Antibody Fv variants against a CBS domain-containing protein from Xanthomonadales

Target sequence, possibly a single domain of the protein: MNVQSIMTPRPRVCSAGVPLAHAARLMLEQDVGEIPVTDDEMRPIGVITDRDIVLRCVAVGGSAQDVTVDSCMTAPAQTVRDDATLEECAQLMARHRIRRVPIVDANGAICGIVAQADLEATDARSLKQQVAERVSTPH

Starting Fv: VH: QVQLVQSGAEVKKPGASVKVSCKASGYTFTDADMHWVRQAPGQGLEWMGYIDPDQDLKKYNEKFKGKATMTSDTSASTAYMELSSLRSDDTAVYYCARQADSDRPKMYWGQGTTVTVSS VL: DIVMTQSPSTLSASVGDRVTITCKASQSIRSTLAWYQQKPGKAPKLLISDADDLESGVPSRFSGSGSGTEFTLTISSLQPDDFATYFCQQEFYYPFTFGQGTKLEIK

In silico complex, binder last:
């Protein structure tokens, strides 16, 4: 099973040059704490988080209407290929201590995102399936 | 009510350019991506790309890079598609389409703009 | 690019018939597939989203099924208003791609 089976396809992204307020609005609309930041070819260059906005803009007296995403984002972006296994994805997320990872196609363009919750939901379904198979084994 | 009203039909000569407009109403223009799709006579539909008018972020189908230019004017709630260096095989109906939900294949379409390229 | 292949390209049927149109994707798109109806001179009209989710105002005789690479549109009892061209579309990867269409004609 690979990340394509569980990822959120075509995630909302933002450009490096937009105000932090735009990124915050995307976070609100998508109910997420981070948004991938891409170049003009849809390649991930970083991630902007609600923590980045709080610590690197609000806490230092900046305005989210004026401060741009690239000045506060976490860079470079960690990414996973769309043909990677769930295990490879989970290992990368654990290694870098990230709860969401952009998924990229063969051209390096973002095509999905995997959250830790997506991996956890898949593990729960696998366990349910194993129980069902044991119960269904004929005697 | 979501409405997309496109500009009228155009007849052009080869080598000219054309700019099709798509005026949106019934929603906040910057809340949704605007897509462009073409349909040549007797042919299927081809996705050309989208513009995110909130960020001025664009994604083109590689087939149309260099041919098509998407822009928007948020103060006029209007998206534009400009086609350059027109050829006879650019003759088609061009649709704008608003994506109703970023996570689902669901769009509201304009009425289409016929562009005819003939000598 | 994900290639969407529809069959048949033309389908002749009578009022009251049950018809099935198929759409195959060149790779898995899970359930990220829409079905559209188009009449001459008109924009496409959305019938079904997410493979099986019937749009509001679309008659219940329309249904969709499938996941992964194979999808079907079914009209359980064909009505005169249903003679049109039908397209499938995927929105899993860019570029978005459409099937070539199925023209449903009166027999």
């Amino acid at each position: 099973m690979n990340v394509q089976s569980i990822m959120t396809p075509r995630p909302r992204v933002c450009s490096a040059g937009v105000p932090l307020a735009h990124a915050a609005r995307l976070m609100l609309e998508q109910d997420v704490g981070e948004i991938p930041v891409t170049d003009d070819e849809m390649r991930p260059i970083g991630v902007i988080t609600d923590r980045d906005i709080v610590l690197r803009c609000v806490a230092v007296g900046g305005s989210a209407q004026d401060v741009t995403v690239d000045s506060c984002m976490t860079a470079p972006a960690q990414t996973v290929r769309d043909d990677a296994t769930l295990e490879e994805c989970a290992q990368l997320m654990a290694r870098h201590r990230i709860r969401r990872v952009p998924i990229v196609d063969a051209n390096g363009a973002i095509c999905g995102i995997v959250a830790q919750a997506d991996l956890e939901a898949t593990d729960a379904r696998s366990l349910k399936q194993q129980v069902a198979e044991r119960v269904s084994t004929p005697h | 009510q979501v409405q997309l009203v496109q500009s009228g039909a155009e007849v052009k000569k080869p080598g000219a350019s054309v700019k099709v407009s798509c005026k949106a109403s019934g929603y906040t223009f910057t809340d949704a991506d605007m897509h462009w799709v073409r349909q040549a006579p007797g042919q299927g539909l081809e996705w050309m790309g989208y513009i995110d008018p909130d960020q001025d972020l664009k994604k083109y189908n590689e087939k149309f890079k260099g041919k098509a230019t998407m822009t928007s004017d948020t103060s006029a709630s209007t998206a534009y598609m400009e086609l350059s260096s027109l050829r006879s095989d650019d003759t088609a109906v061009y649709y704008c389409a608003r994506q109703a939900d970023s996570d689902r294949p669901k769009m509201y379409w304009g009425q289409g703009t016929t562009v005819t390229v003939s000598s | 690019d994900i290639v969407m292949t529809q069959s048949p390209s033309t389908l002749s049927a009578s009022v009251g018939d049950r018809v099935t149109i198929t759409c195959k994707a060149s790779q898995s798109i899970r359930s990220t597939l829409a079905w559209y109806q188009q009449k001459p001179g008109k924009a496409p009209k959305l019938l079904i989203s997410d493979a099986d989710d019937l749009e509001s105002g679309v008659p219940s005789r329309f249904s969709g099924s499938g996941s992964g690479t194979e999808f079907t549109l079914t009209i359980s009892s064909l009505q005169p208003d249903d003679f049109a061209t039908y397209f499938c579309q995927q929105e899993f990867y860019y570029p978005f791609t459409f099937g070539q269409g199925t023209k449903l004609e009166i027999k």

The site combined a short helix near the target's N terminus, which carried Q4 and S5, with the following loop from M7 to S15. Target V18, E29, E41, D82 and C111 lay around this stretch. Binder residues are marked HC for heavy chain or LC for light chain, and numbering is sequential along each chain. All structures and binding effects described here came from computation, and none was an experimental finding.

In the starting design, LC R30 of CDR-L1 hydrogen-bonded to the target backbone at Q4, S5 and M7, while the aromatic residues of CDR-L3 covered target M7, P9 and R10. HC Q55 bonded to the backbone of target V13 and S15, and salt bridges joined HC D52 to target R12 and HC K65 to target E41. Each round was made on, and compared with, the best design so far, called the template.

Round 1. The likely effect of LC F92Y was that predicted binding got weaker. In the template, this CDR-L3 phenylalanine rested against target M7 and P9, both nonpolar. The tyrosine variant could not be placed reliably on the target, so its contacts were unknown. The added hydroxyl may have lacked room or a polar partner in that patch. Phenylalanine was kept.

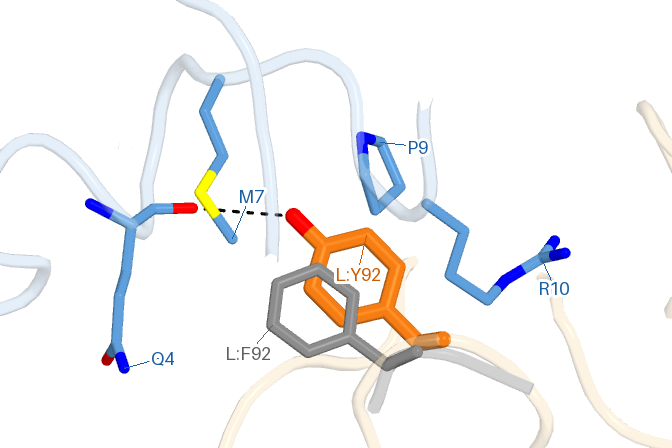
LC F92Y, with the old side chain in gray, the new one in orange, and target Q4, M7, P9 and R10 in blue. These views use one predicted model apiece and draw its polar contacts as dashes; the text counts only contacts that most of the models share.

Round 2. The binder was altered by LC Y93R, and its modelled grip on the target loosened greatly. This CDR-L3 tyrosine had lain against target M7 and C111 and hydrogen-bonded to target Q4 and D82. Arginine could in principle pair with that aspartate, but no dependable complex emerged. A flexible, charged chain was probably a poor replacement for a ring on sulfur-containing side chains, and the substitution was dropped.

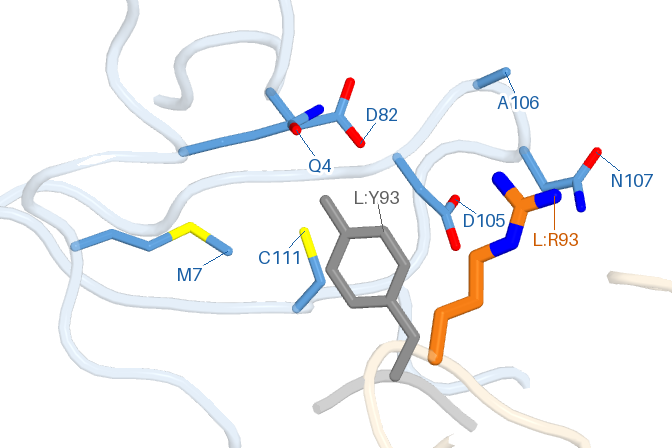
LC Y93R among target residues including Q4, M7, D82 and C111.

Round 3. The effect of LC Y93E on computed binding, judged against the template, was a large reduction. Glutamate removed the ring that had covered target M7 and C111, and would have put a negative charge near target D82. Either could have hurt, although the variant's position was too uncertain to tell. The template stood.

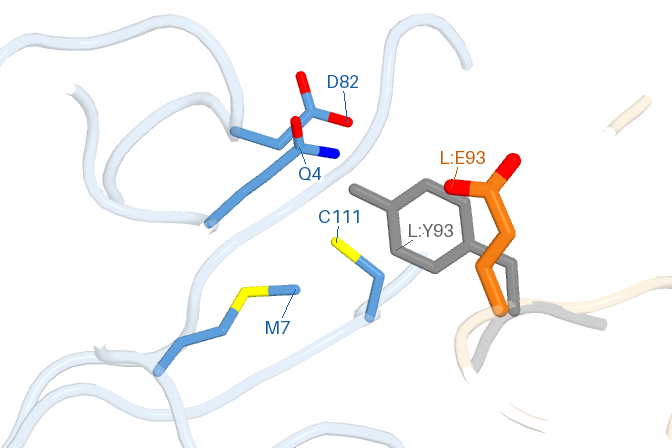
LC Y93E beside target Q4, M7, D82 and C111.

Round 4. As a result of LC Y93G, expected affinity decreased sharply. Glycine left no side chain to supply the tyrosine's packing or hydrogen bonds, and the binding geometry was unresolved. Since an uncharged replacement also fared badly, the simplest reading was that all three substitutions suffered from losing the tyrosine itself. LC Y93 stayed.

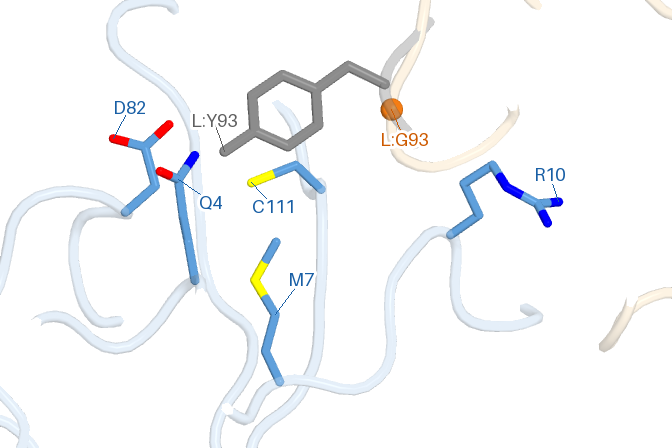
LC Y93G with target Q4, M7, R10, D82 and C111.

Round 5. Predicted affinity for the LC Y94E variant went down steeply. The tyrosine, also in CDR-L3, had leaned on target R10. An acid might seem a natural partner for arginine, but the variant yielded no trustworthy arrangement in which to look for a salt bridge. Arginine's flat guanidinium group and long stem also pair well with aromatic rings, which may have mattered more here. The tyrosine was retained.

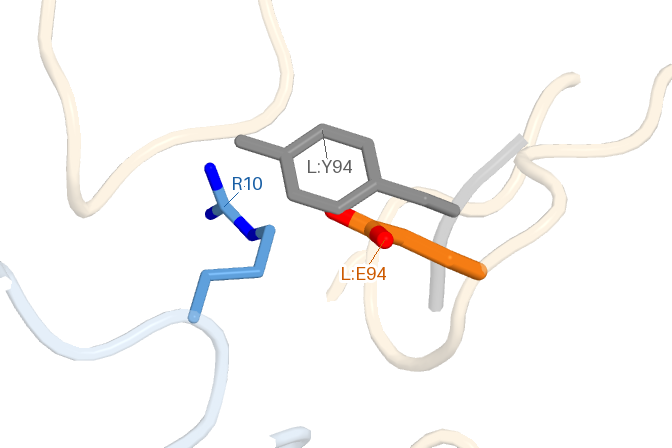
LC Y94E next to target R10.

Round 6. The likely effect of LC F92W was weaker binding in the model. Tryptophan offered more nonpolar surface than the phenylalanine that had met target M7 and P9, but its own contacts could not be established. Together with round 1, this suggested limited room for anything larger than phenylalanine. The template did not change.

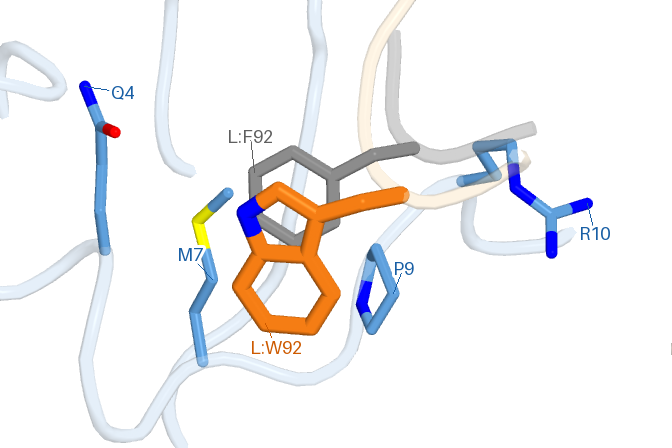
LC F92W with target Q4, M7, P9 and R10.

Round 7. The binder was altered by HC P105N, which tightened its predicted grip. The CDR-H3 proline had made no consistent contact with the target, whereas asparagine hydrogen-bonded to target R10. Elsewhere, HC D101 gained a hydrogen bond to target Q30, the LC S28 backbone gained one to target Q4, and LC F92 also came against that glutamine. An amide oxygen is a good acceptor for arginine, and removing proline may also have let the loop settle differently. This variant became the template.

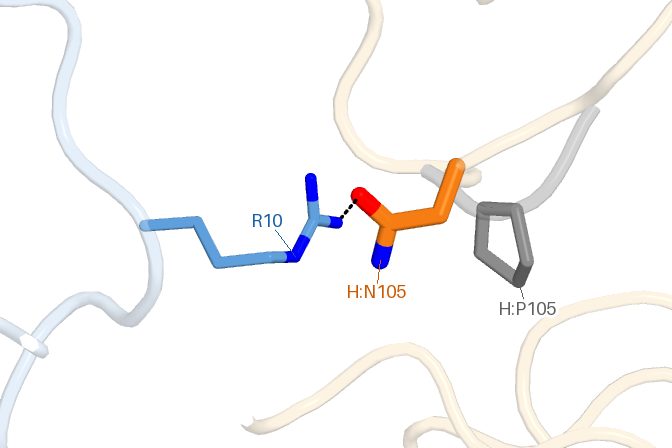
HC P105N beside target R10.

Round 8. Judged against the new template, the effect of LC S28P on modelled binding was a reduction. The CDR-L1 serine had bonded through its backbone to target Q4. Proline made no lasting contact, and LC F92 lost its contact with the same glutamine. Proline lacks a backbone NH and restricts loop shape, so it plausibly disturbed the fit along this helix. Serine was kept.

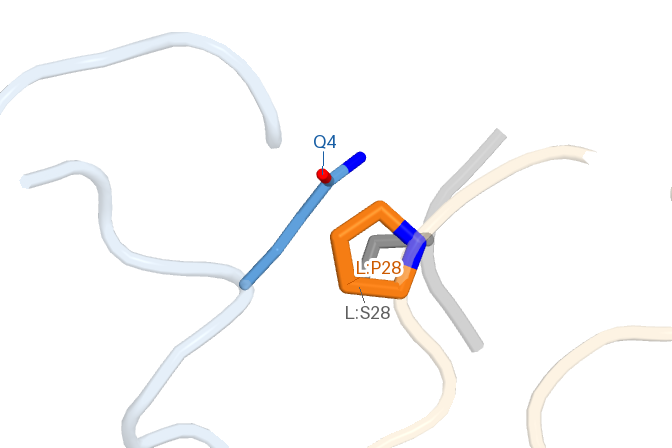
LC S28P near target Q4.

Round 9. As a result of LC S28W, computed affinity decreased by a wide margin. The serine's backbone hydrogen bond gave way to tryptophan packing against target Q4 and S5. At the same time, LC R30 stopped packing against target S5, and LC F92 parted from target Q4. The large ring seemed to gain its contacts by displacing its neighbours, and it was not carried forward.

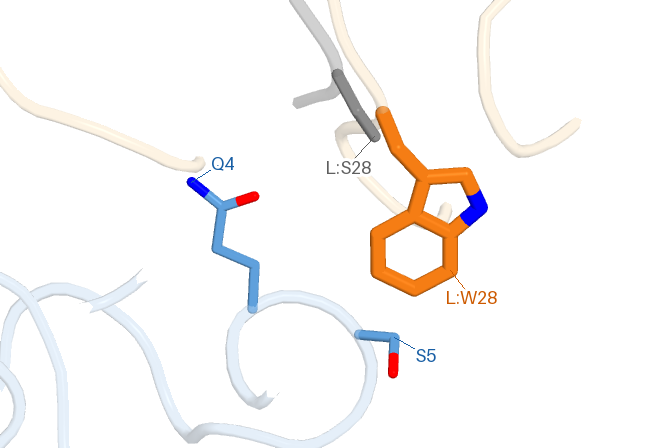
LC S28W with target Q4 and S5.

Round 10. Predicted affinity for LC Y94E, now made on the template carrying HC N105, again fell a long way. The ring that had lain on target R10 was gone, and the complex could not be modelled with confidence. The added heavy-chain hydrogen bond to that arginine apparently did not make the tyrosine dispensable, and the template stood.

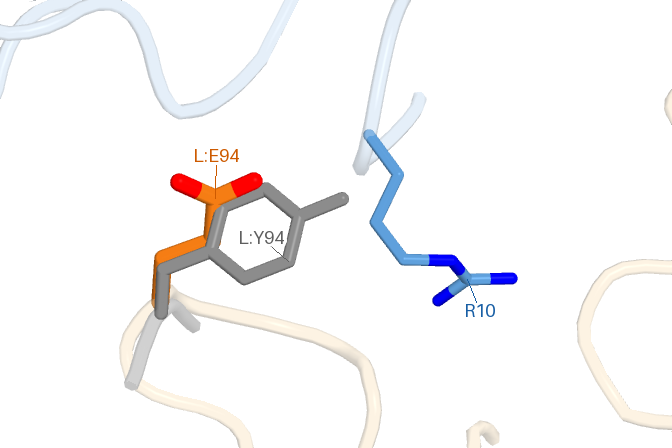
LC Y94E and target R10.

Round 11. The likely effect of LC Y94P was that computed binding got much weaker. Proline could not reproduce the tyrosine's broad face against target R10 and may have distorted CDR-L3, though no reliable structure was available to check. Loss of the aromatic ring was what it shared with glutamate. LC Y94 remained.

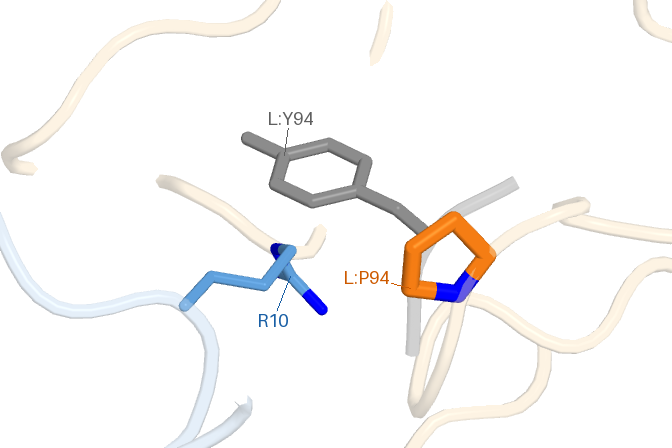
LC Y94P alongside target R10.

Round 12. The binder was altered by LC F92L, and its expected grip stayed about as it was. Leucine touched target Q4, M7 and P9, just as phenylalanine had. Salt bridges appeared from HC D33 to target R12 and from HC K59 to target E41, along with a hydrogen bond from LC S28 to target Q4. Hydrogen bonds were lost between HC D101 and target Q30, LC R30 and the target S5 backbone, and the LC E91 backbone and target R10. The position appeared to need a nonpolar group of suitable size, aromatic or otherwise. With no clear gain, the template kept phenylalanine.

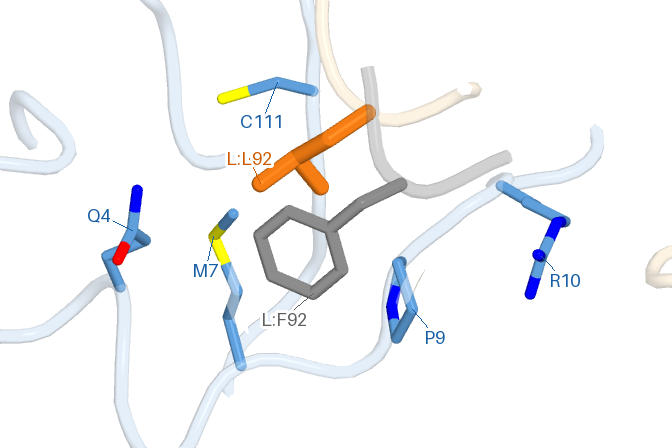
LC F92L amid target Q4, M7, P9, R10 and C111.

Round 13. The effect of LC T32F on predicted binding, judged against the template, was an improvement. The CDR-L1 threonine had no stable hold on the target, while phenylalanine reached target P9. Aromatic faces sit well against proline rings, and this contact presumably outweighed the loss of hydrogen bonds from the LC S28 backbone to target Q4 and from LC R30 to the target S5 backbone. It also suggested that the serine's lost bond alone did not explain rounds 8 and 9. LC F32 entered the template.

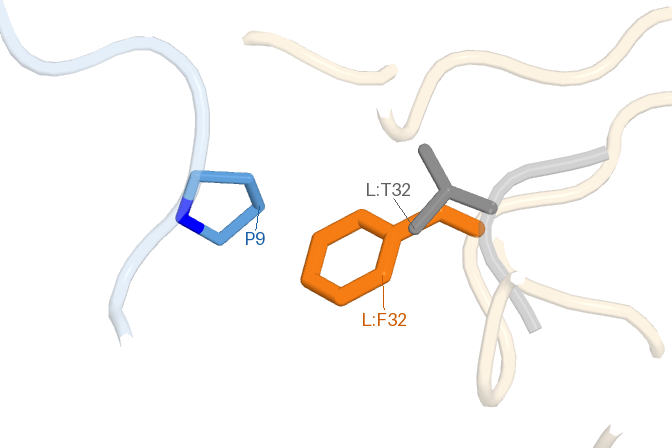
LC T32F beside target P9.

Round 14. As a result of LC R30Y and LC F92M together, modelled affinity decreased severely. The arginine had bonded to the backbone of target Q4 and M7 and rested on target S5, and the phenylalanine had covered target Q4, M7 and P9. Neither new side chain could be located with confidence. Arginine is well suited to donating hydrogen bonds to carbonyls at a helix end, so its loss was a plausible cause, but neither substitution was tested alone. Both were dropped.

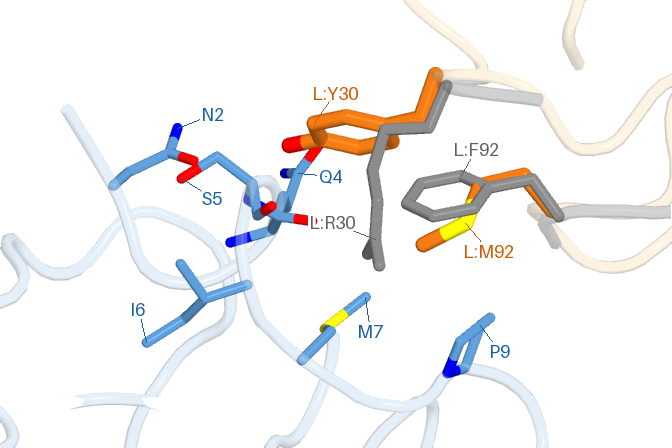
LC R30Y and LC F92M laid onto the earlier design's pose, with target N2, Q4, S5, I6, M7 and P9.

Round 15. Predicted affinity for the variant combining HC D101H and LC E91L went up. The CDR-H3 aspartate had packed and formed a salt bridge with target R12, but sat near the like charge of target E29. Histidine still lay against that arginine and hydrogen-bonded to it, without the negative charge. In CDR-L3, leucine preserved the glutamate's backbone bond to target R10. LC R30 regained its bond to the target S5 backbone and met target I6, while HC D52 lost its salt bridge to target R12. Less repulsion or easier burial of an uncharged side chain could have helped, but the two contributions could not be separated. Both substitutions were kept.

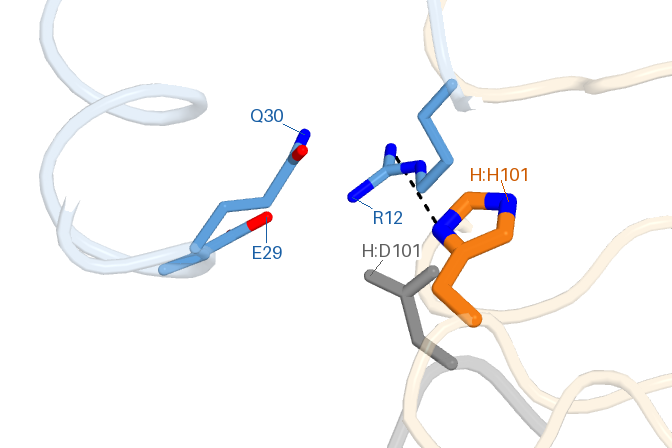
HC D101H with target R12, E29 and Q30.

The best design overall carried HC D101H, HC P105N, LC T32F and LC E91L. It was predicted to bind far better than the starting Fv, and its interface was modelled with confidence.

Final Fv: VH: QVQLVQSGAEVKKPGASVKVSCKASGYTFTDADMHWVRQAPGQGLEWMGYIDPDQDLKKYNEKFKGKATMTSDTSASTAYMELSSLRSDDTAVYYCARQAHSDRNKMYWGQGTTVTVSS VL: DIVMTQSPSTLSASVGDRVTITCKASQSIRSFLAWYQQKPGKAPKLLISDADDLESGVPSRFSGSGSGTEFTLTISSLQPDDFATYFCQQLFYYPFTFGQGTKLEIK

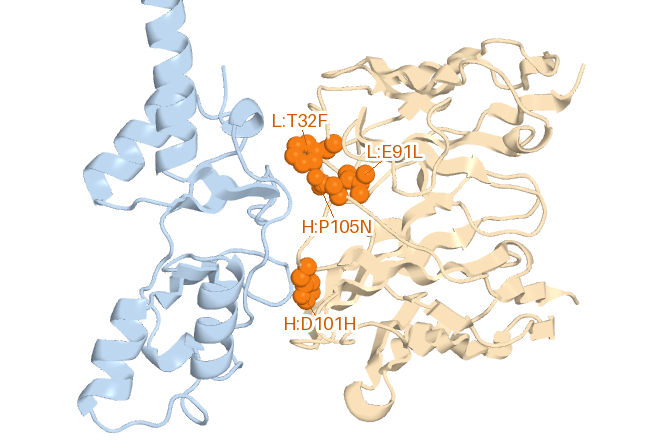
The whole final complex, with the target in pale blue, the binder in pale orange, and side chains that differ from the start as orange spheres.

The predictions favored a nonpolar, largely aromatic light-chain surface over target M7, P9 and R10. That meant tyrosine at LC 93 to cover target M7 and C111 and bond to target D82, tyrosine at LC 94 against target R10, phenylalanine at LC 32 on target P9, and phenylalanine or leucine at LC 92. In the heavy chain they favored asparagine at HC 105 as a hydrogen-bond partner for target R10, and histidine at HC 101 against target R12, the latter tested only with leucine at LC 91. The best design also retained the bonds from LC R30 and HC Q55 to the target backbone, and the salt bridge from HC K65 to target E41, though none of these residues was varied alone. The predictions argued against larger rings at LC 92, proline or tryptophan at LC 28, pairing LC R30Y with LC F92M, and giving up either CDR-L3 tyrosine, even for a charge that looked complementary to the target.